# Editing a nanobody against a Roseovarius gene transfer agent protein

Target, a gene transfer agent protein from Roseovarius: MNISDVMARLAAEVPELGGRIDGGRAFVDLIRSKKLPAQSVAAYVFPSGIQGGRPDAASGVFSQMLTHRTSVVIFAQSFDRTGAASLDKIDQFLMRVVRALAGWAPGDEVGVFRFERGQLMSSGAGVLAYQLDFSIDDQLRILS

Starting nanobody, numbered sequentially along its chain: EVQLVESGGGLVQAGGSLRLSCVASGIILRNRIMAWYRQPPGNERDWVATIVGEFKAYADSVKGRFTVSRDNAKNTLYLQMNSLEPEDTATYYCWDFLKDIWGQGTLVTVSS

Modelled complex:
């Protein structure tokens, strides 16, 4: 599973991000800088785990389903100079991100993404951070 | 009131190991963006490691030697430090990125 494919899908399907989609290295750099994103919205995509299923070995072939987890962390400013708009729009925006990935097959030989959970990671300084978790199954096969 | 309290520091010889703990109160750590920093004597705080869910990242100087982890049942963040070197001598802090809240720190001294 390729994180750059997820980023490209989000760029295509969620134009509100305006290309402010970065990977895990940029996410770590953001945290190291101790600065929140300056933009009204930004997304960071990174692999967040692999879970092995029950293995199966038959006729010289080892087979195991692998569940790949991918996280999308979205920072959104809740700044409200007009008193109304940014928090009301955040739910619509989050659902556009969910719809961009859930049910999407990045390749013919790969399953489809499932939405697993979304959680507010709490906030400070007028910024909300949401973590959206997705997973996709892939087959590990080894000739034994 | 949100508090982060580090512990587990102390004096250890080079090559030794320590595990630091950061106990949180007033927040639930499970989904928080958390980091460990260290401040060597007379220097600035340097980033050591970050944890977000199962995602972990490390400074180059500690990769392969340090492991960050979280026990959600105990609401505690850990830093396992192996193969310690004198350059690892510092006060270690845990930090909540979004709240910008630091613990008081725990001193680690690595003697040669």
């Amino acid at each position: 599973m390729n994180i750059s494919d997820v980023m490209a899908r989000l760029a295509a399907e969620v134009p509100e991000l305006g290309g402010r989609i970065d990977g895990g290295r940029a996410f770590v750099d953001l945290i190291r800088s101790k600065k929140l994103p300056a933009q009204s919205v930004a997304a960071y995509v990174f692999p967040s785990g692999i879970q092995g299923g029950r293995p199966d070995a038959a006729s010289g072939v080892f087979s195991q389903m692998l569940t790949h987890r991918t996280s999308v962390v979205i920072f959104a400013q809740s700044f409200d100079r007009t008193g109304a708009a940014s928090l009301d729009k955040i739910d619509q925006f989050l659902m556009r991100v969910v719809r961009a990935l859930a049910g999407w097959a990045p390749g013919d030989e790969v399953g489809v993404f499932r939405f697993e959970r979304g959680q507010l990671m709490s906030s400070g300084a007028g910024v909300l951070a949401y973590q959206l978790d997705f997973s996709i199954d892939d087959q590990l096969r080894i000739l034994s | 009131e949100v508090q982060l309290v580090e512990s587990g520091g102390g004096l250890v010889q080079a090559g030794g190991s320590l595990r630091l703990s950061c106990v949180a109160s007033g927040i639930i750590l499970r989904n928080r963006i958390m980091a460990w920093y260290r401040q060597p004597p007379g220097n600035e705080r340097d980033w050591v490691a970050t944890i977000v869910g199962e995602f972990k990242a490390y400074a180059d100087s500690v990769k392969g030697r340090f492991t960050v982890s979280r026990d959600n049942a105990k609401n505690t963040l850990y830093l396992q430090m192996n193969s310690l070197e004198p350059e690892d001598t510092a006060t270690y802090y845990c930090w909540d990125f979004l709240k910008d809240i630091w613990g008081q720190g725990t001193l680690v001294t690595v003697s040669s």

All structures and binding outcomes here are computed, not measured.

## The CDR loops and the target's helix

In trial 1, if the binder takes on N31V/F97M, its predicted engagement with the target is about the same. In CDR1, Val31 still touches target Gln119 but loses Asn31's hydrogen bond to it. In CDR3, Met97 keeps target Leu30, Ile31 and Leu36, giving up Phe97's contacts with Lys34, Lys35 and Phe75. A long, flexible hydrophobe may cover enough of this patch. The starting design remains the running best.

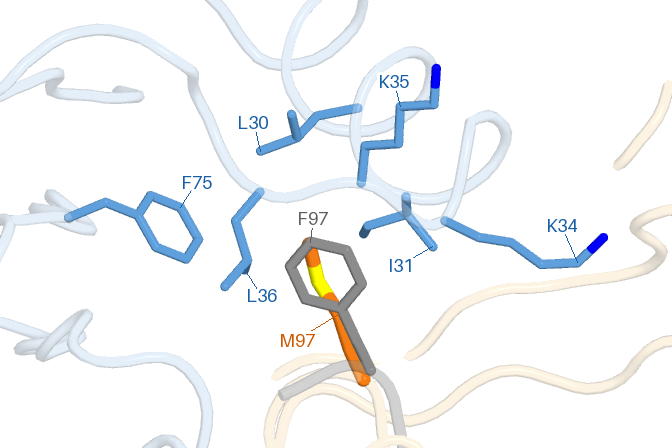
F97M beside target Leu30, Ile31 and Leu36, with the old side chain gray, the new one orange and target residues blue. Each close-up shows one of several predicted models, with close polar atoms joined by dashes; the text goes by what most predictions agree on, which may be fewer bonds.

For trial 2, the N31G/F55Y variant is built from the running best, and it is predicted to be much the weaker binder. The model cannot place it reliably. Glycine removes the side chain that bonds to target Gln119, while tyrosine adds a hydroxyl where CDR2's Phe55 meets the target's nonpolar Phe27, Val28 and Phe46. Either could be responsible.

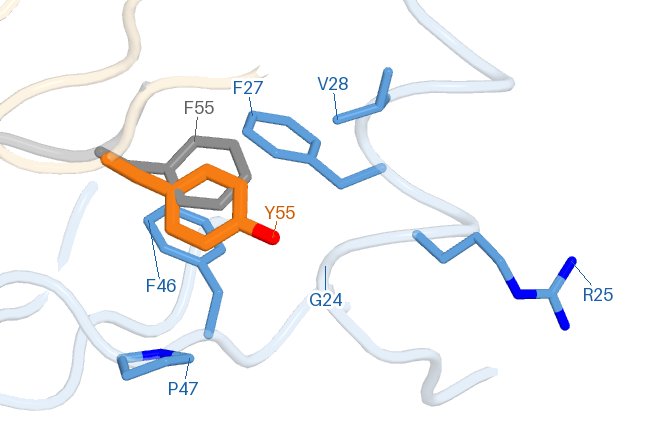
F55Y, overlaid on the earlier pose, near target Phe27, Val28 and Phe46.

From what the model says, V52I/L98V in trial 3 greatly diminishes binding. Its docking is uncertain. Binder Val52 in CDR2 rests against target Phe27, and binder Leu98 in CDR3 against Phe75, Met121 and Ala129. Both edits stay hydrophobic, which suggests that shape matters at one or both sites.

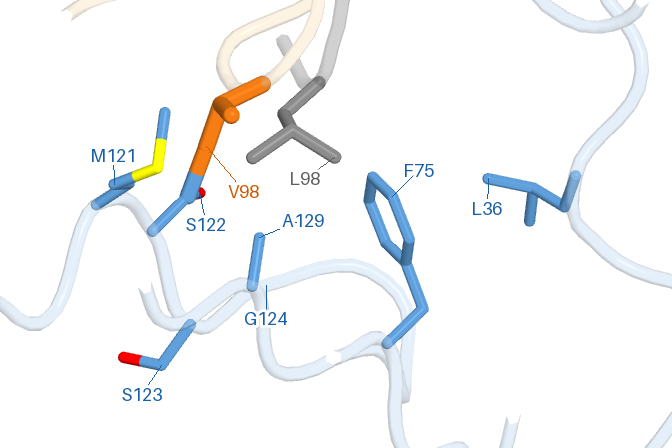
L98V near target Phe75, Met121 and Ala129.

Trial 4 alters the binder by K56A, and its predicted grip is greatly loosened. No reliable pose emerges, yet CDR2's Lys56 has no steady contact with the target, so the contacts do not explain this.

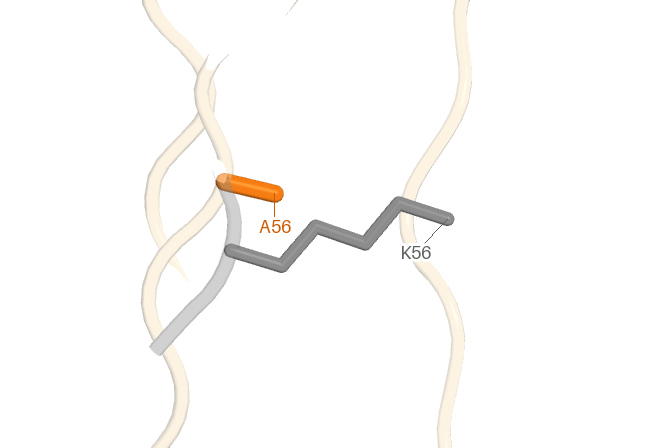
K56A, with no target residue close enough to be drawn.

## Binder position 97 and the end of the helix

As far as predicted binding goes, F97L in trial 5 is detrimental. The variant's placement is unclear. Binder Phe97 spans target Leu30, Ile31 and the Lys34–Leu36 loop, reaching Phe75 too. Leucine is hydrophobic, but perhaps fits this broad patch less well than a ring or a pliable methionine.

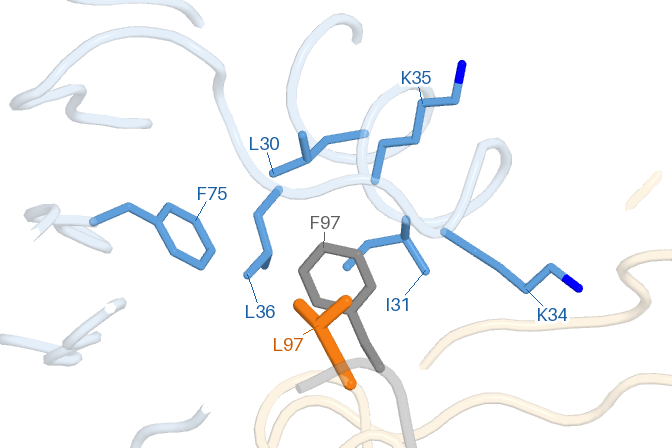
F97L near target Ile31, Leu36 and Phe75.

Swap in F55L/F97S for trial 6 and the binder is expected to end up far weaker. It has no dependable pose. The rings that lie against target Phe27 and Phe46 on one side, and Leu36 and Phe75 on the other, go together, plausibly leaving too little nonpolar surface buried.

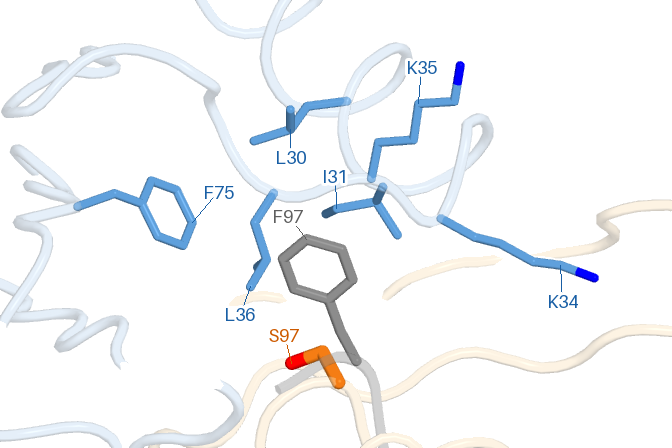
F97S, overlaid on the earlier pose, near target Ile31, Leu36 and Phe75.

If the binder takes on N31Y/F97Y in trial 7, its engagement will likely be enhanced. Binder Tyr31 touches target Gln119 without the old hydrogen bond. Binder Tyr97 keeps target Ile31, Lys35 and Phe75, drops Leu30, Lys34 and Leu36, and hydrogen-bonds to the Lys35 backbone. Tyrosine may suit this spot where nonpolar surface meets exposed backbone, though neither edit is tested alone. This becomes the running best.

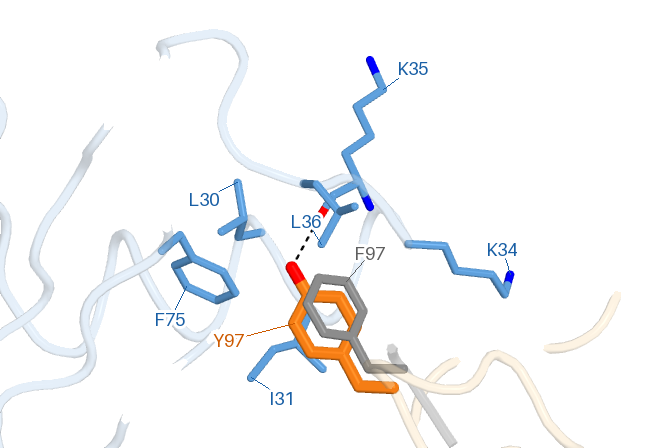
F97Y beside target Ile31, Lys35 and Phe75.

Trial 8 builds I33L/Y97L from that design, giving a binder predicted to be far weaker. The model finds no convincing arrangement. Leucine at 97 cannot make tyrosine's side-chain hydrogen bond, and leucine at 33 reshapes the CDR1 residue lying against target Phe27, Ile31 and Met121. Both could contribute.

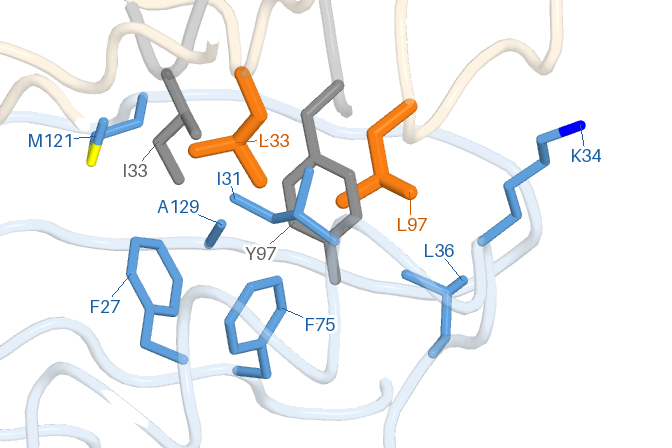
Y97L and I33L near target Phe27, Ile31, Phe75 and Met121.

According to the model, E54K/Y97E in trial 9 sharply diminishes binding. The pose is unresolved. In CDR2, Glu54 forms a salt bridge with target Arg69, which lysine might repel, while glutamate at 97 would bring charge against target Ile31 and Phe75.

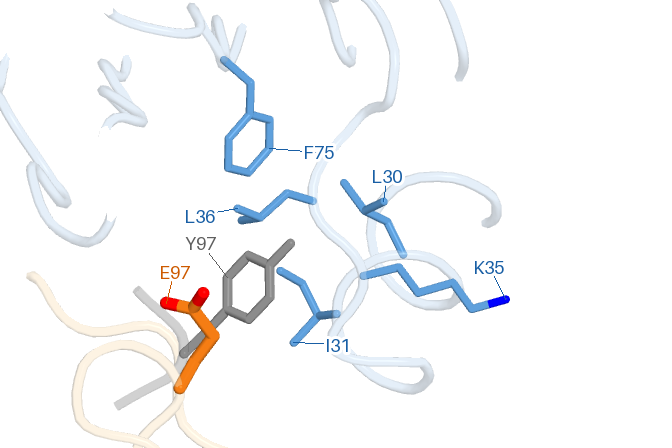
Y97E near target Ile31, Lys35 and Phe75.

## The target's sheet and the Lys34 loop

In trial 10 the binder is altered by F55V, and its modelled grip loosens greatly. It no longer docks consistently. Binder Phe55 contacts target Val28 and Phe46, and with the neighboring residues as they stand, valine may be too short to replace it.

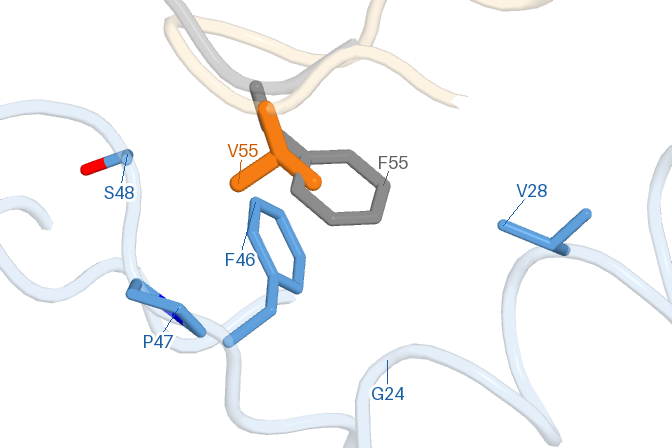
F55V, overlaid on the earlier pose, near target Val28 and Phe46.

For predicted binding, W95D/Y97M in trial 11 is strongly detrimental. CDR3's Trp95 lies against target Lys34, and its replacement forms a salt bridge with that lysine, as does binder Asp100. But Met97 touches only target Leu30 and Ile31, without the bond to Lys35, and framework Tyr37 loses its bond to the target's Arg32 backbone. Exposed charge pairs apparently cannot make up for the lost rings and hydrogen bonds.

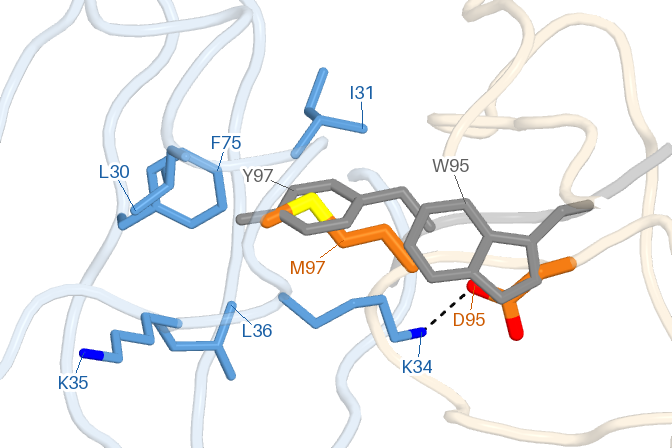
Y97M and W95D near target Leu30, Ile31 and Lys34.

Swap in L98H for trial 12 and the model expects a far weaker binder. Its position on the target is uncertain. Binder Leu98 sits among target Phe75, Met121 and Ala129, a nonpolar site that probably accommodates a polar imidazole poorly.

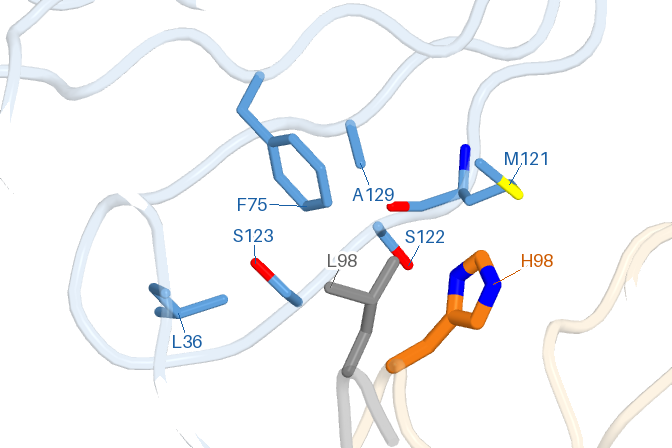
L98H, overlaid on the earlier pose, near target Phe75, Met121 and Ala129.

If the binder takes on I33Y in trial 13, its engagement will likely be enhanced. Like the isoleucine, Tyr33 touches target Phe27 and Met121, but it trades Ile31 for Val73 and hydrogen-bonds to Gln131. The ring seems to reach across the hydrophobic surface and deliver its hydroxyl to a partner on the sheet. The gain comes even though binder Glu54 loses its salt bridge and binder Tyr97 leaves target Phe75. I33Y joins the running best.

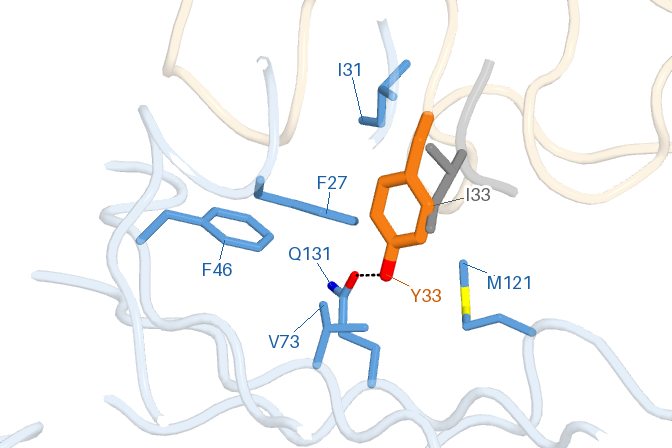
I33Y beside target Phe27, Val73, Met121 and Gln131.

The R30E/Y97Q variant of trial 14, built from the running best, is computed to be much the weaker binder. It cannot be placed with confidence. CDR1's Arg30 lies near target Arg69 and Arg117, so reversing its charge looks reasonable, but glutamine removes the ring against target Leu30, Ile31 and Lys35. Any electrostatic benefit may simply be masked.

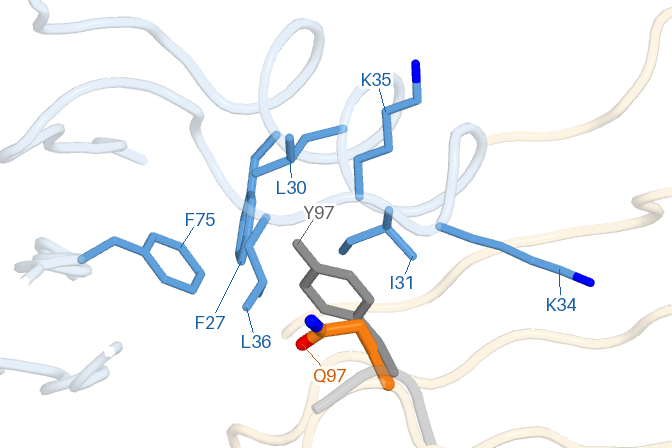
Y97Q, overlaid on the earlier pose, near target Leu30, Ile31 and Lys35.

## CDR2 and the target's Pro47–Gly49 stretch

From what the model says, F55Q in trial 15 greatly diminishes binding. No settled pose results. Binder Phe55 now lies along target Gly24, Arg25 and Val28, and a polar amide is probably a poor cover for this helix face.

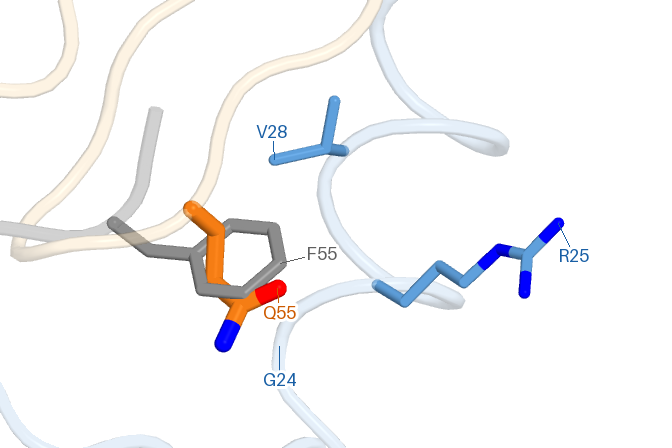
F55Q near target Gly24, Arg25 and Val28.

Trial 16 alters the binder by E54L/F55V, and its predicted grip tightens. Leu54 keeps the glutamate's contacts with target Ser48 and Gly49, and adds both packing and a backbone-to-backbone hydrogen bond with Pro47. Val55 keeps target Gly24 and exchanges Arg25 and Val28 for Pro47. Since F55V alone fares badly in trial 10, its effect appears to depend on Leu54, Tyr33 or both. Perhaps the smaller residue lets an uncharged loop tip settle against the strand. Both edits enter the running best.

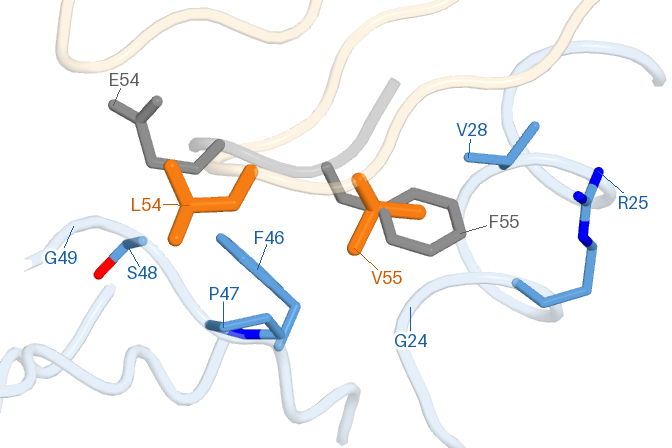
E54L and F55V beside target Gly24, Pro47, Ser48 and Gly49.

As far as predicted binding goes, Y33N/V55Q in trial 17 is detrimental. Binder Asn33 retains target Phe27 and the hydrogen bond to Gln131, but loses Ile31 and Val73, while binder Gln55 keeps Gly24 and loses Pro47. Other contacts shift both ways. The Gln131 bond evidently is not sufficient, and lost nonpolar contact at either position could account for the decline.

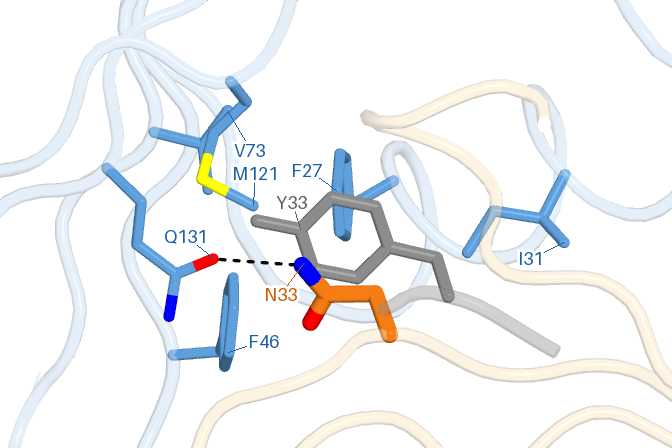
Y33N near target Phe27, Ile31, Val73 and Gln131.

## What the target wants from a binder

The best design is that of trial 16, carrying N31Y/I33Y/E54L/F55V/F97Y. It is predicted to bind far better than the starting nanobody, with a confidently modelled interface.

Final sequence: EVQLVESGGGLVQAGGSLRLSCVASGIILRYRYMAWYRQPPGNERDWVATIVGLVKAYADSVKGRFTVSRDNAKNTLYLQMNSLEPEDTATYYCWDYLKDIWGQGTLVTVSS

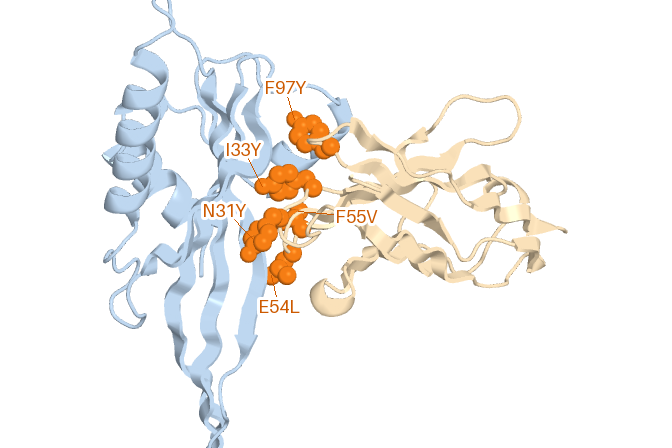
The final complex, with the target pale blue, the binder pale orange and side chains that differ from the start as orange spheres.

The predictions favor hydrophobic coverage of the target's helix and adjoining sheet, with hydrogen bonds at the edges. Tyrosine at binder position 33 has the clearest support, covering target Phe27, Ile31 and Val73 while bonding to Gln131. Position 97 favors an aromatic ring, with tyrosine also bonding to the target's Lys35 backbone. Position 98 favors leucine against target Phe75 and Met121. Binder Leu54 and Val55 are best kept as a pair along target Pro47–Gly49. Binder Tyr31, finally against target Met121, accompanies a gain but is never isolated, and binder Trp95 and the framework's Tyr37 and Trp102 surround target Lys34.

The predictions argue against polar replacements at binder positions 55 and 98, and against leucine at 97. Variants with small, charged or amide side chains at 97, or with Trp95 traded for a salt bridge, also fare poorly, though always alongside another edit. They favor keeping binder Lys56 too, for reasons the contacts do not reveal.